# Tuning a nanobody against acylphosphatase

The surface covered by this nanobody took in the end of one helix, the loop after it, the start of a second helix and a stretch of strand nearby. It offered small and aliphatic side chains and exposed backbone, with charged residues at the rim. The target was an acylphosphatase from the Terrabacteria group.

Target sequence: MRRARVLVAGRVQGVGFRAATRERALALGLTGRVANRPDGRVVAEVQGPEAAVAAFLAWVRTGPPWARVERVEAEDLPPDPAETRFEIRPFPWGGAS

Starting nanobody: DVQLVESGGGLVQAGGSLGLSCAASGTLSKYSIWGWYRQAPGKQREMVATSNSLGITDYADSAKGRFTISRDNAKNTVYLQMNSLKPEDTAVYYCNYRNIGPDTPSRDYWGQGTQVTVSS

Predicted starting complex, target first:
Amino acid sequence: MRRARVLVAGRVQGVGFRAATRERALALGLTGRVANRPDGRVVAEVQGPEAAVAAFLAWVRTGPPWARVERVEAEDLPPDPAETRFEIRPFPWGGAS
Amino acid sequence: DVQLVESGGGLVQAGGSLGLSCAASGTLSKYSIWGWYRQAPGKQREMVATSNSLGITDYADSAKGRFTISRDNAKNTVYLQMNSLKPEDTAVYYCNYRNIGPDTPSRDYWGQGTQVTVSS
């Protein structure tokens, strides 16, 4: 079980990025969340098997067809075993998990 | 709802091979995770292998290099090919199907299990 946070910069808002992220995560069997940040970046957290998380991180470098991904920053987080879904969830994600 | 039927269990000598299958019926979702789990006497149930909708697989360390999960989406069936079997692989093997829907928590379905016994 691995959990990762990614910050995606570029032309990534208003191009269907959050919806594509959710569809990719569901197909990989990942839980987590995705949001637009006020600074123009997209933030996502993904959790699941190591190979599925790695596949997501590889995909996010390209994103959906209308996106232009310029930079991806990724960091590992402690897993949340209680998480059961993947959500498009408005930022900020305050103290709520 | 989804129903799962495992088959292929039995008795095999150490070093042998055995193939398990699990067929699903009912309403299957666009996104899913198939899995094989096992429970030996006196132990907790553990993951053996999983496969997601994009064909990404994950294996327990004890299974890597010896077991292969595969799926036939046309038949809604998942397989576990087990090679180089050891007495430690003796367990009841369970098929798992995780139904993943949009905007809802995932839902798990389990088979009744099939016994695999590896004699030395």
């Amino acid at each position: 079980m691995r959990r990762a946070r990614v910050l995606v910069a570029g032309r990534v808002q208003g191009v269907g990025f959050r919806a594509a992220t959710r569809e990719r995560a569901l197909a990989l069997g990942l839980t987590g969340r995705v949001a637009n940040r006020p600074d123009g970046r997209v933030v996502a957290e993904v959790q699941g098997p190591e190979a599925a998380v790695a596949a997501f991180l590889a995909w996010v470098r390209t994103g959906p067809p209308w996106a232009r991904v310029e930079r991806v920053e990724a960091e590992d987080l402690p897993p949340d075993p209680a998480e059961t879904r993947f959500e498009i969830r408005p930022f900020p994600w305050g103290g709520a998990s | 709802d989804v129903q799962l039927v495992e088959s292929g269990g039995g008795l095999v000598q150490a070093g042998g091979s055995l193939g398990l299958s699990c067929a699903a019926s009912g309403t299957l979702s666009k996104y899913s995770i198939w899995g094989w789990y096992r429970q030996a006497p006196g132990k907790q149930r553990e993951m053996v292998a999983t496969s997601n909708s994009l064909g990404i697989t994950d294996y327990a360390d004890s299974a890597k290099g010896r077991f292969t999960i595969s799926r036939d989406n046309a038949k809604n069936t998942v397989y576990l090919q087990m090679n180089s079997l050891k007495p430690e692989d003796t367990a009841v093997y369970y098929c798992n199907y995780r139904n993943i829907g949009p905007d809802t928590p995932s839902r798990d379905y389990w088979g009744q299990g099939t016994q695999v016994t590896v004699s030395s």

All structures here were modeled, so every effect on binding is a prediction, not a measurement. Numbering runs sequentially along each chain and follows no antibody scheme.

Initially, CDR1 and CDR2 covered target Leu26 to Gly29, CDR2 extended to target Pro49 and Ala51, and CDR3 reached target Arg22, Thr84 and Arg85. Each mutant was made from the running best, beginning with this design.

## L54I/D58K

L54I/D58K was strongly disfavored by the calculation. Binder Leu54 had rested against target Arg24, Ala27 and Leu28, and binder Asp58 against target Pro49. The mutant had no reliable pose, so either the altered branching or the charge reversal could have been responsible.

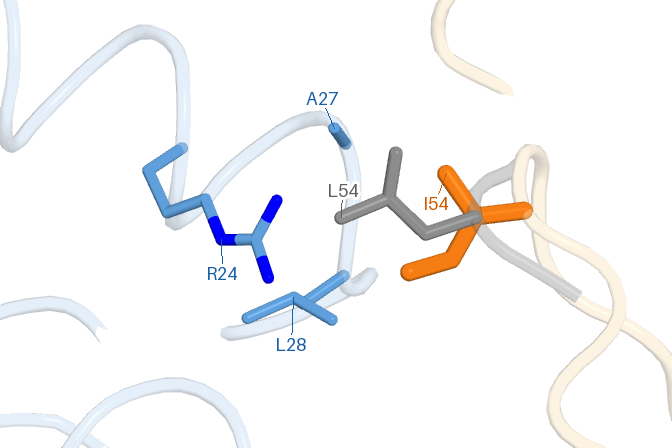
L54I beside target Arg24, Ala27 and Leu28, with the old side chain gray, the new one orange and target residues blue. Throughout, dashed lines are the polar contacts of just the one model drawn; the text goes by what most predictions agree on, which may be fewer bonds.

## N52T/I100K

Predicted affinity was far lower for N52T/I100K. Binder Asn52 had hydrogen-bonded to the backbone of target Leu28, while binder Ile100 lay against target Gly29. Threonine may fall short of that backbone, and lysine may bury a charge, but no dependable complex emerged to check.

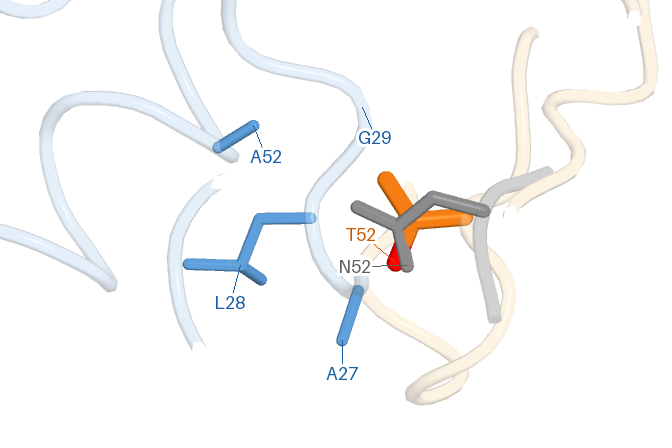
N52T near target Ala27, Leu28 and Gly29.

## S53K/I56F/I100L

S53K/I56F/I100L was expected to reduce affinity sharply. The original residues had touched target Ala27, Ala51, Ala55 and Gly29. Such small residues allow a close approach, which lysine or phenylalanine may have obstructed, although the mutant's placement was uncertain.

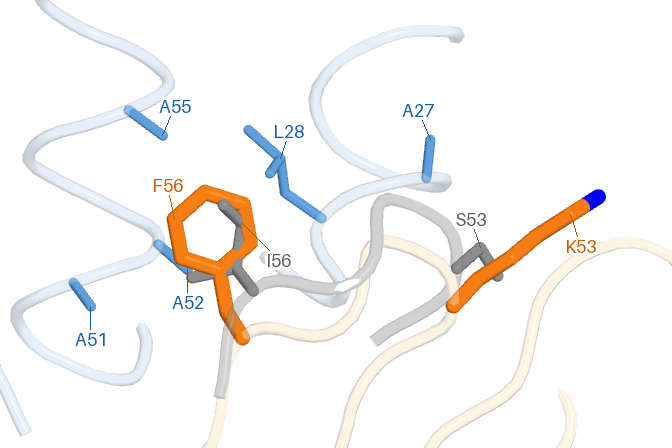
I56F and S53K near target Ala27, Ala51 and Ala55.

## I33R/P102S/D108N

The calculation heavily disfavored I33R/P102S/D108N. Binder Ile33 had leaned on target Gly29, binder Pro102 had grazed target Arg22 and Leu26, and binder Asp108 had no lasting contact. These sparse contacts did not explain why the mutant lacked a convincing pose.

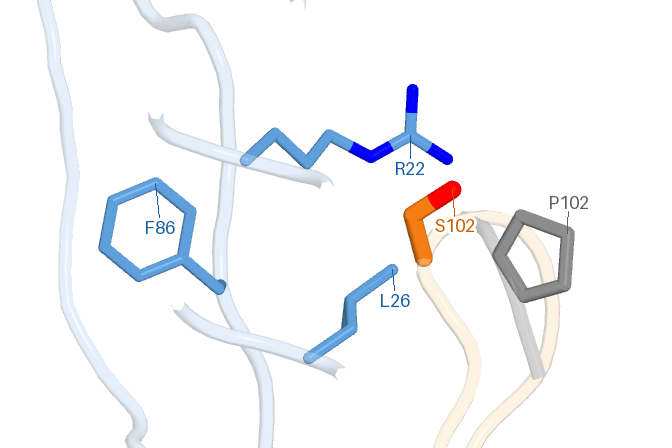
P102S overlaid on the earlier pose, near target Arg22, Leu26 and Phe86.

## Y31G/I33T/P102R

Y31G/I33T/P102R had much lower predicted affinity, leaving the starting design as the running best. Glycine removed the ring that binder Tyr31 had laid over target Leu26 and Ala27. That loss was a plausible cause, but the mutant could not be placed reliably.

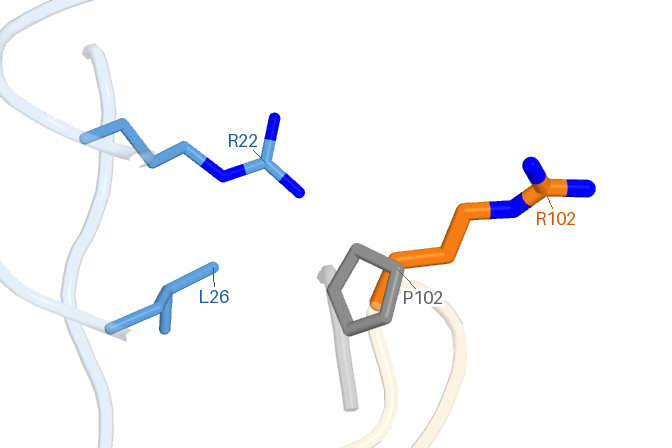
P102R overlaid on the earlier pose, near target Arg22 and Leu26.

## I33L/S53T/P102R

I33L/S53T/P102R was favored by the calculation and became the running best. Binder Arg102 formed a salt bridge with target Glu23, lay against target Leu26 and hydrogen-bonded through its backbone to target Arg22, despite their like charges. Binder Thr53 kept the backbone bond to target Ala27, Leu33 only brushed the target, and binder Asp58 gained a bond to the backbone of target Ala51.

The salt bridge probably helped, though P102R had not been enough in the previous mutant.

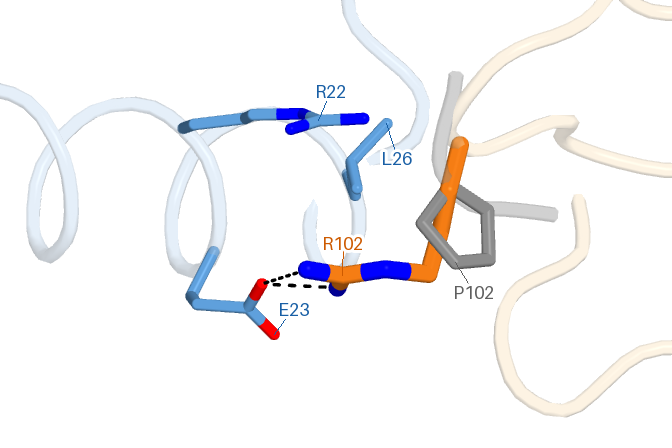
P102R with target Arg22, Glu23 and Leu26.

## L54Y/G101D

A large drop in affinity was predicted for L54Y/G101D. Tyrosine may have been too bulky for binder Leu54's place against target Arg24, Ala27 and Leu28. Replacing binder Gly101 also risked putting charge beside target Leu26. No trustworthy pose distinguished these possibilities.

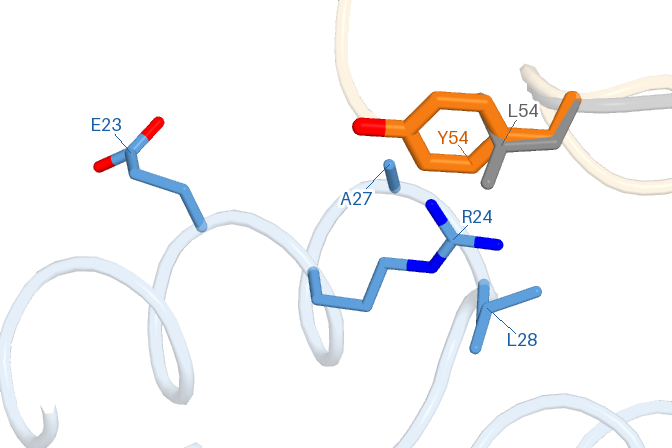
L54Y overlaid on the earlier pose, near target Arg24, Ala27 and Leu28.

## N52T/T53S

N52T/T53S was strongly disfavored in the calculation and yielded no clear pose. Serine at binder position 53 had already bonded to target Ala27 in the starting design, so suspicion fell on losing binder Asn52 and its bond to target Leu28.

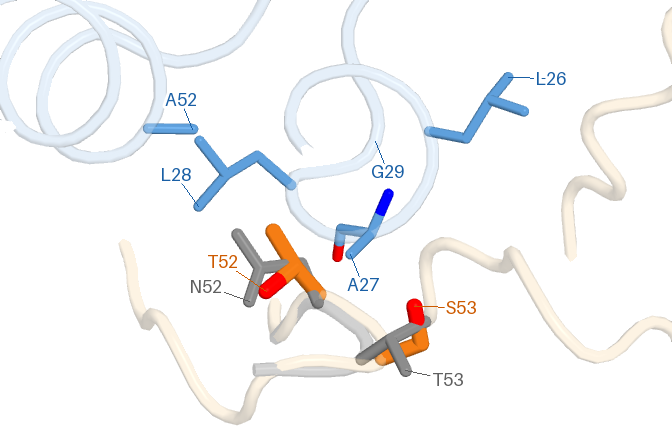
N52T/T53S overlaid on the earlier pose, near target Ala27 and Leu28.

## Y31W/N52M/T104Q

For Y31W/N52M/T104Q, predicted affinity was far lower. Binder Tyr31 now hydrogen-bonded to target Glu23 in the running best, and binder Thr104 skimmed target Arg85. The mutant's geometry was unresolved, but tryptophan lacks tyrosine's hydroxyl, and methionine lacks the amide suited to target Leu28's backbone.

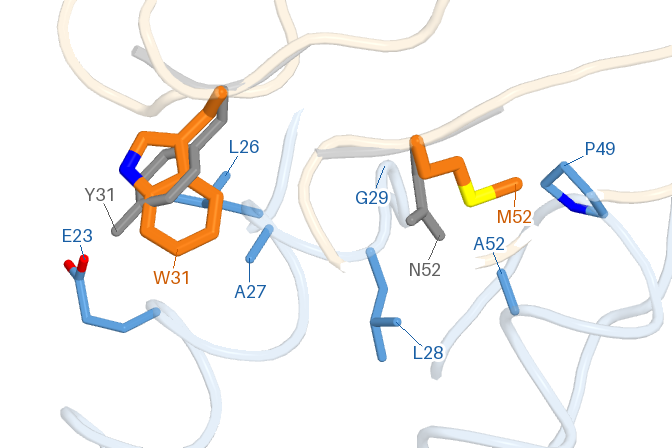
N52M and Y31W overlaid on the earlier pose, near target Glu23, Leu26 and Leu28.

## I56V/N99G

I56V/N99G was expected to enhance affinity, and both mutations were carried forward. Binder Val56 touched target Leu28 and Ala51, where isoleucine had touched Ala51 and Ala55. Binder position 99 made no persistent contact before or after. Valine may have fitted better, or glycine may have relaxed CDR3.

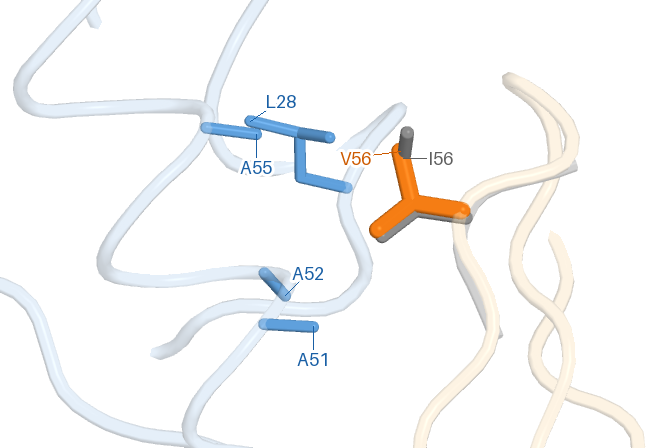
I56V among target Leu28, Ala51 and Ala55.

## N52P/R102S

The calculation strongly disfavored N52P/R102S. Binder Pro52 still touched target Leu28 but lost the hydrogen bond, and binder Ser102 met target Arg22 and Leu26 without bridging to Glu23. These polar losses apparently outweighed new contacts made by binder Leu33 and Leu54.

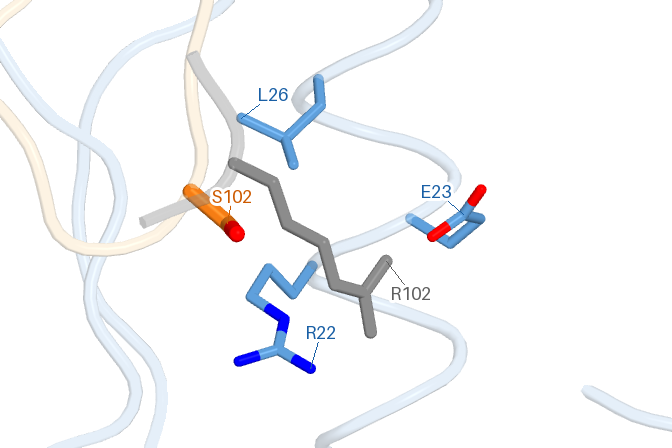
R102S with target Arg22, Glu23 and Leu26.

## S32H/D58E/I100F

Predicted affinity was higher for S32H/D58E/I100F, which became the running best. Binder Phe100 covered target Leu26 and Gly29, as isoleucine had, perhaps more fully. Binder Glu58 kept the bond to target Ala51's backbone but lost that to Glu50 and sat near its negative charge. Binder His32 made no stable contact. The source of the gain was unclear.

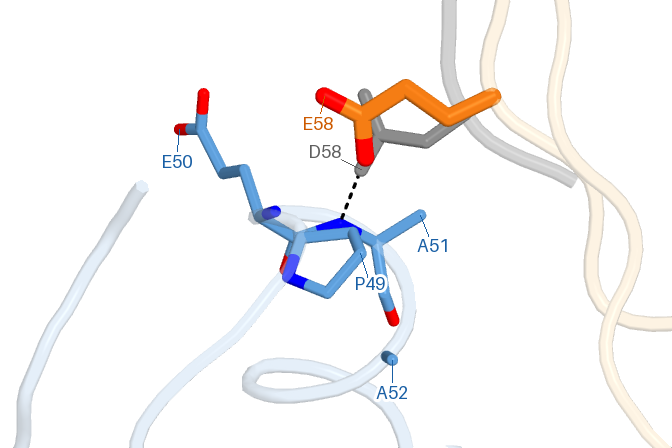
D58E beside target Pro49, Glu50 and Ala51.

## N52M/F100L/D103V

N52M/F100L/D103V was expected to reduce affinity greatly. Binder Asp103 had formed a salt bridge with target Arg22, which valine cannot do. The binder also gave up the Asn52 amide and the Phe100 ring, and any of these losses might explain its poorly defined pose.

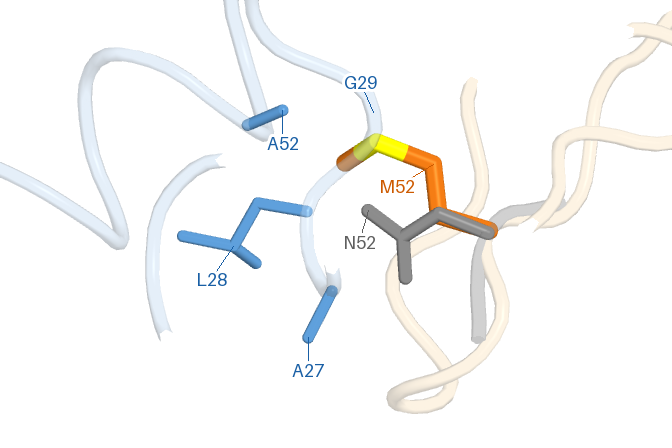
N52M overlaid on the earlier pose, near target Leu28 and Gly29.

## L54Y/T104H

L54Y/T104H gave much lower predicted affinity and no credible pose. Binder Thr104 had only grazed target Thr84 and Arg85, so crowding by binder Tyr54 against the target helix seemed likelier, consistent with the earlier L54Y mutant.

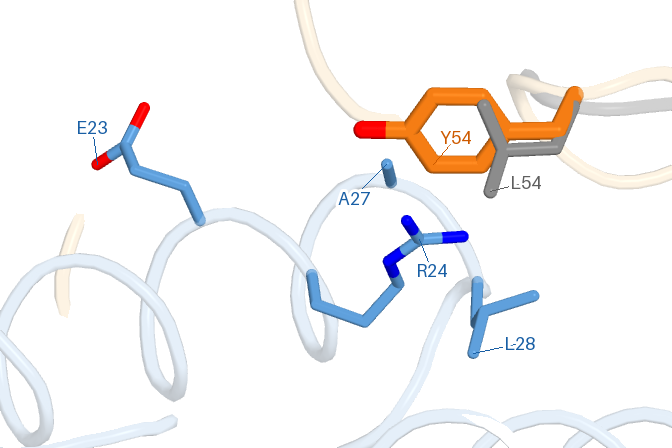
L54Y overlaid on the earlier pose, beside target Glu23, Arg24, Ala27 and Leu28.

## L54V/V56Q/F100H

L54V/V56Q/F100H was heavily disfavored by the calculation. The replaced residues had supplied nonpolar contact with target Leu26 to Gly29 and Ala51. Shortening one and making the others more polar probably eroded that packing, though no firm pose confirmed it.

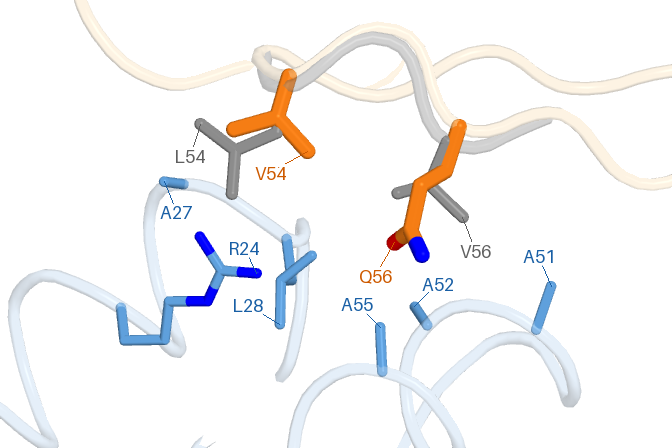
V56Q and L54V near target Ala27, Leu28 and Ala51.

## L33R/T53I/E58D

The calculation favored L33R/T53I/E58D, making it the running best. Binder Arg33 hydrogen-bonded to the backbone of target Gly29 and lay against Pro49. The restored binder Asp58 bonded to the backbone of target Glu50, Ala51 and Ala52, at the start of a helix, where free NH groups suit a carboxylate. Binder Ile53 still touched target Ala27 but lost its backbone bond.

Arg33 had earlier appeared in a disfavored mutant, suggesting that the accompanying residues mattered.

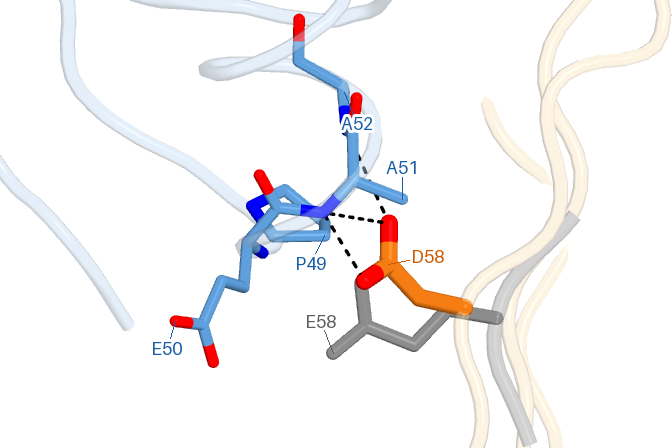
E58D beside target Pro49, Glu50, Ala51 and Ala52.

## Y31F/I53R/R102Q

With Y31F/I53R/R102Q, predicted affinity fell steeply. Binder Phe31 still covered target Leu26 and Ala27, and binder Arg53 regained the backbone bond to target Ala27. However, target Glu23 lost both its hydrogen bond from binder Tyr31 and its salt bridge with binder Arg102, the likeliest cause.

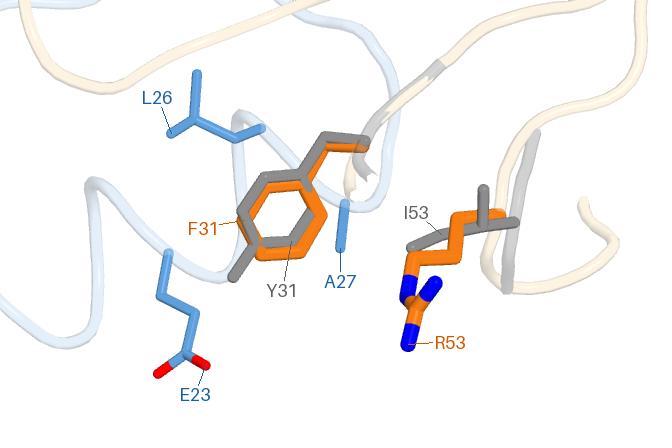
Y31F and I53R near target Glu23, Leu26 and Ala27.

## Y31V/N52L/P105Q

Y31V/N52L/P105Q was expected to reduce affinity severely. Valine and leucine side chains cannot hydrogen-bond to target Glu23 or Leu28, and glutamine replaced the rigid proline lying against target Arg85. Without a reliable complex, each remained only a possible cause.

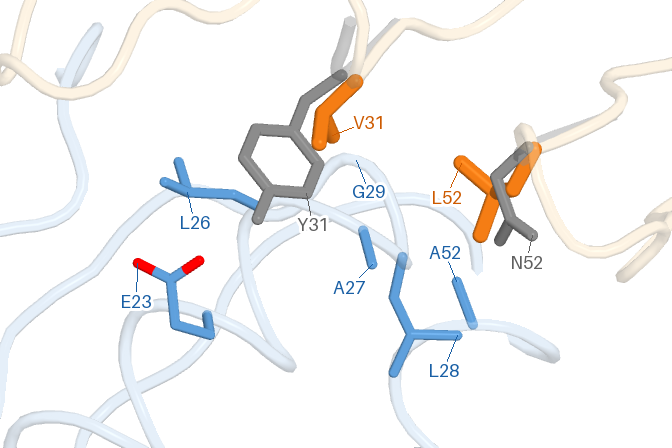
Y31V and N52L overlaid on the earlier pose, near target Glu23 and Leu28.

## N52D/L54M

Predicted affinity was lower for N52D/L54M. Binder Met54 kept leucine's contacts, but binder Asp52 lost the bond to target Leu28, probably because aspartate cannot donate a hydrogen bond to a backbone carbonyl. Binder Asp58 also lost its bond to target Ala52.

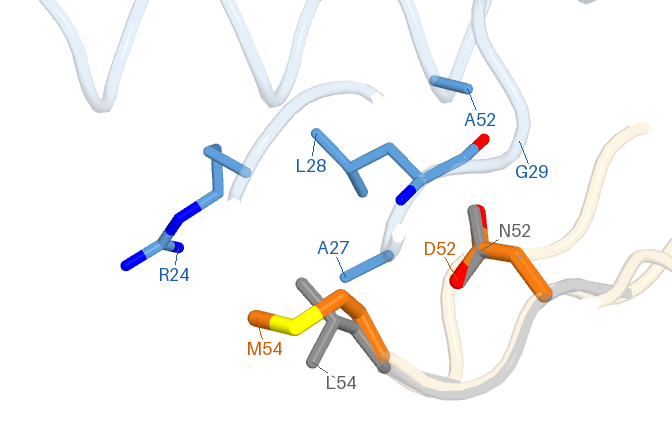
L54M and N52D near target Arg24, Ala27 and Leu28.

## The best design

The L33R/T53I/E58D mutant was the overall best, with far higher predicted affinity than the start. Its net mutations were S32H/I33R/S53I/I56V/N99G/I100F/P102R.

Final sequence: DVQLVESGGGLVQAGGSLGLSCAASGTLSKYHRWGWYRQAPGKQREMVATSNILGVTDYADSAKGRFTISRDNAKNTVYLQMNSLKPEDTAVYYCNYRGFGRDTPSRDYWGQGTQVTVSS

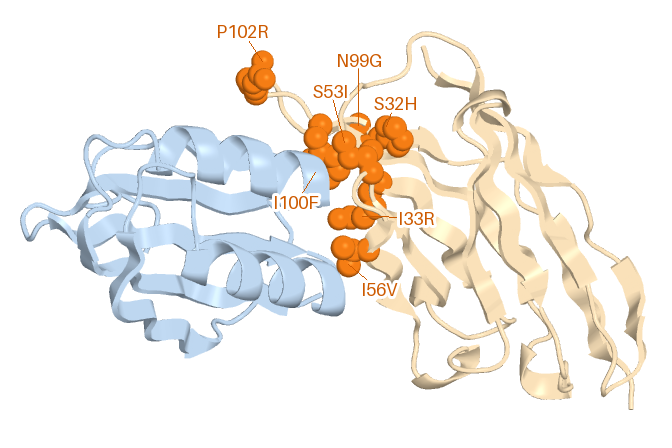
The final complex, with the target pale blue, the binder pale orange and side chains that differ from the start as orange spheres.

## What this target wants from a binder

The predictions favored side chains that satisfied exposed target backbone: an amide at binder position 52 for Leu28, aspartate at 58 for the helix beginning at Glu50, and, in the final context, arginine at 33 for Gly29. They also favored binder Tyr31 and Arg102 as partners for target Glu23. Nonpolar packing came from binder Leu54, a compact Val56 and Phe100, while position 53 accepted serine, threonine or isoleucine. Binder Asp103, Pro105 and Ser106 held the edge at target Thr84 and Arg85.

The predictions disfavored every mutant that replaced binder Tyr31, Asn52 or Leu54, and those with bulky or polar residues at 56. Because mutations always came in groups, these preferences remained inferences about single positions.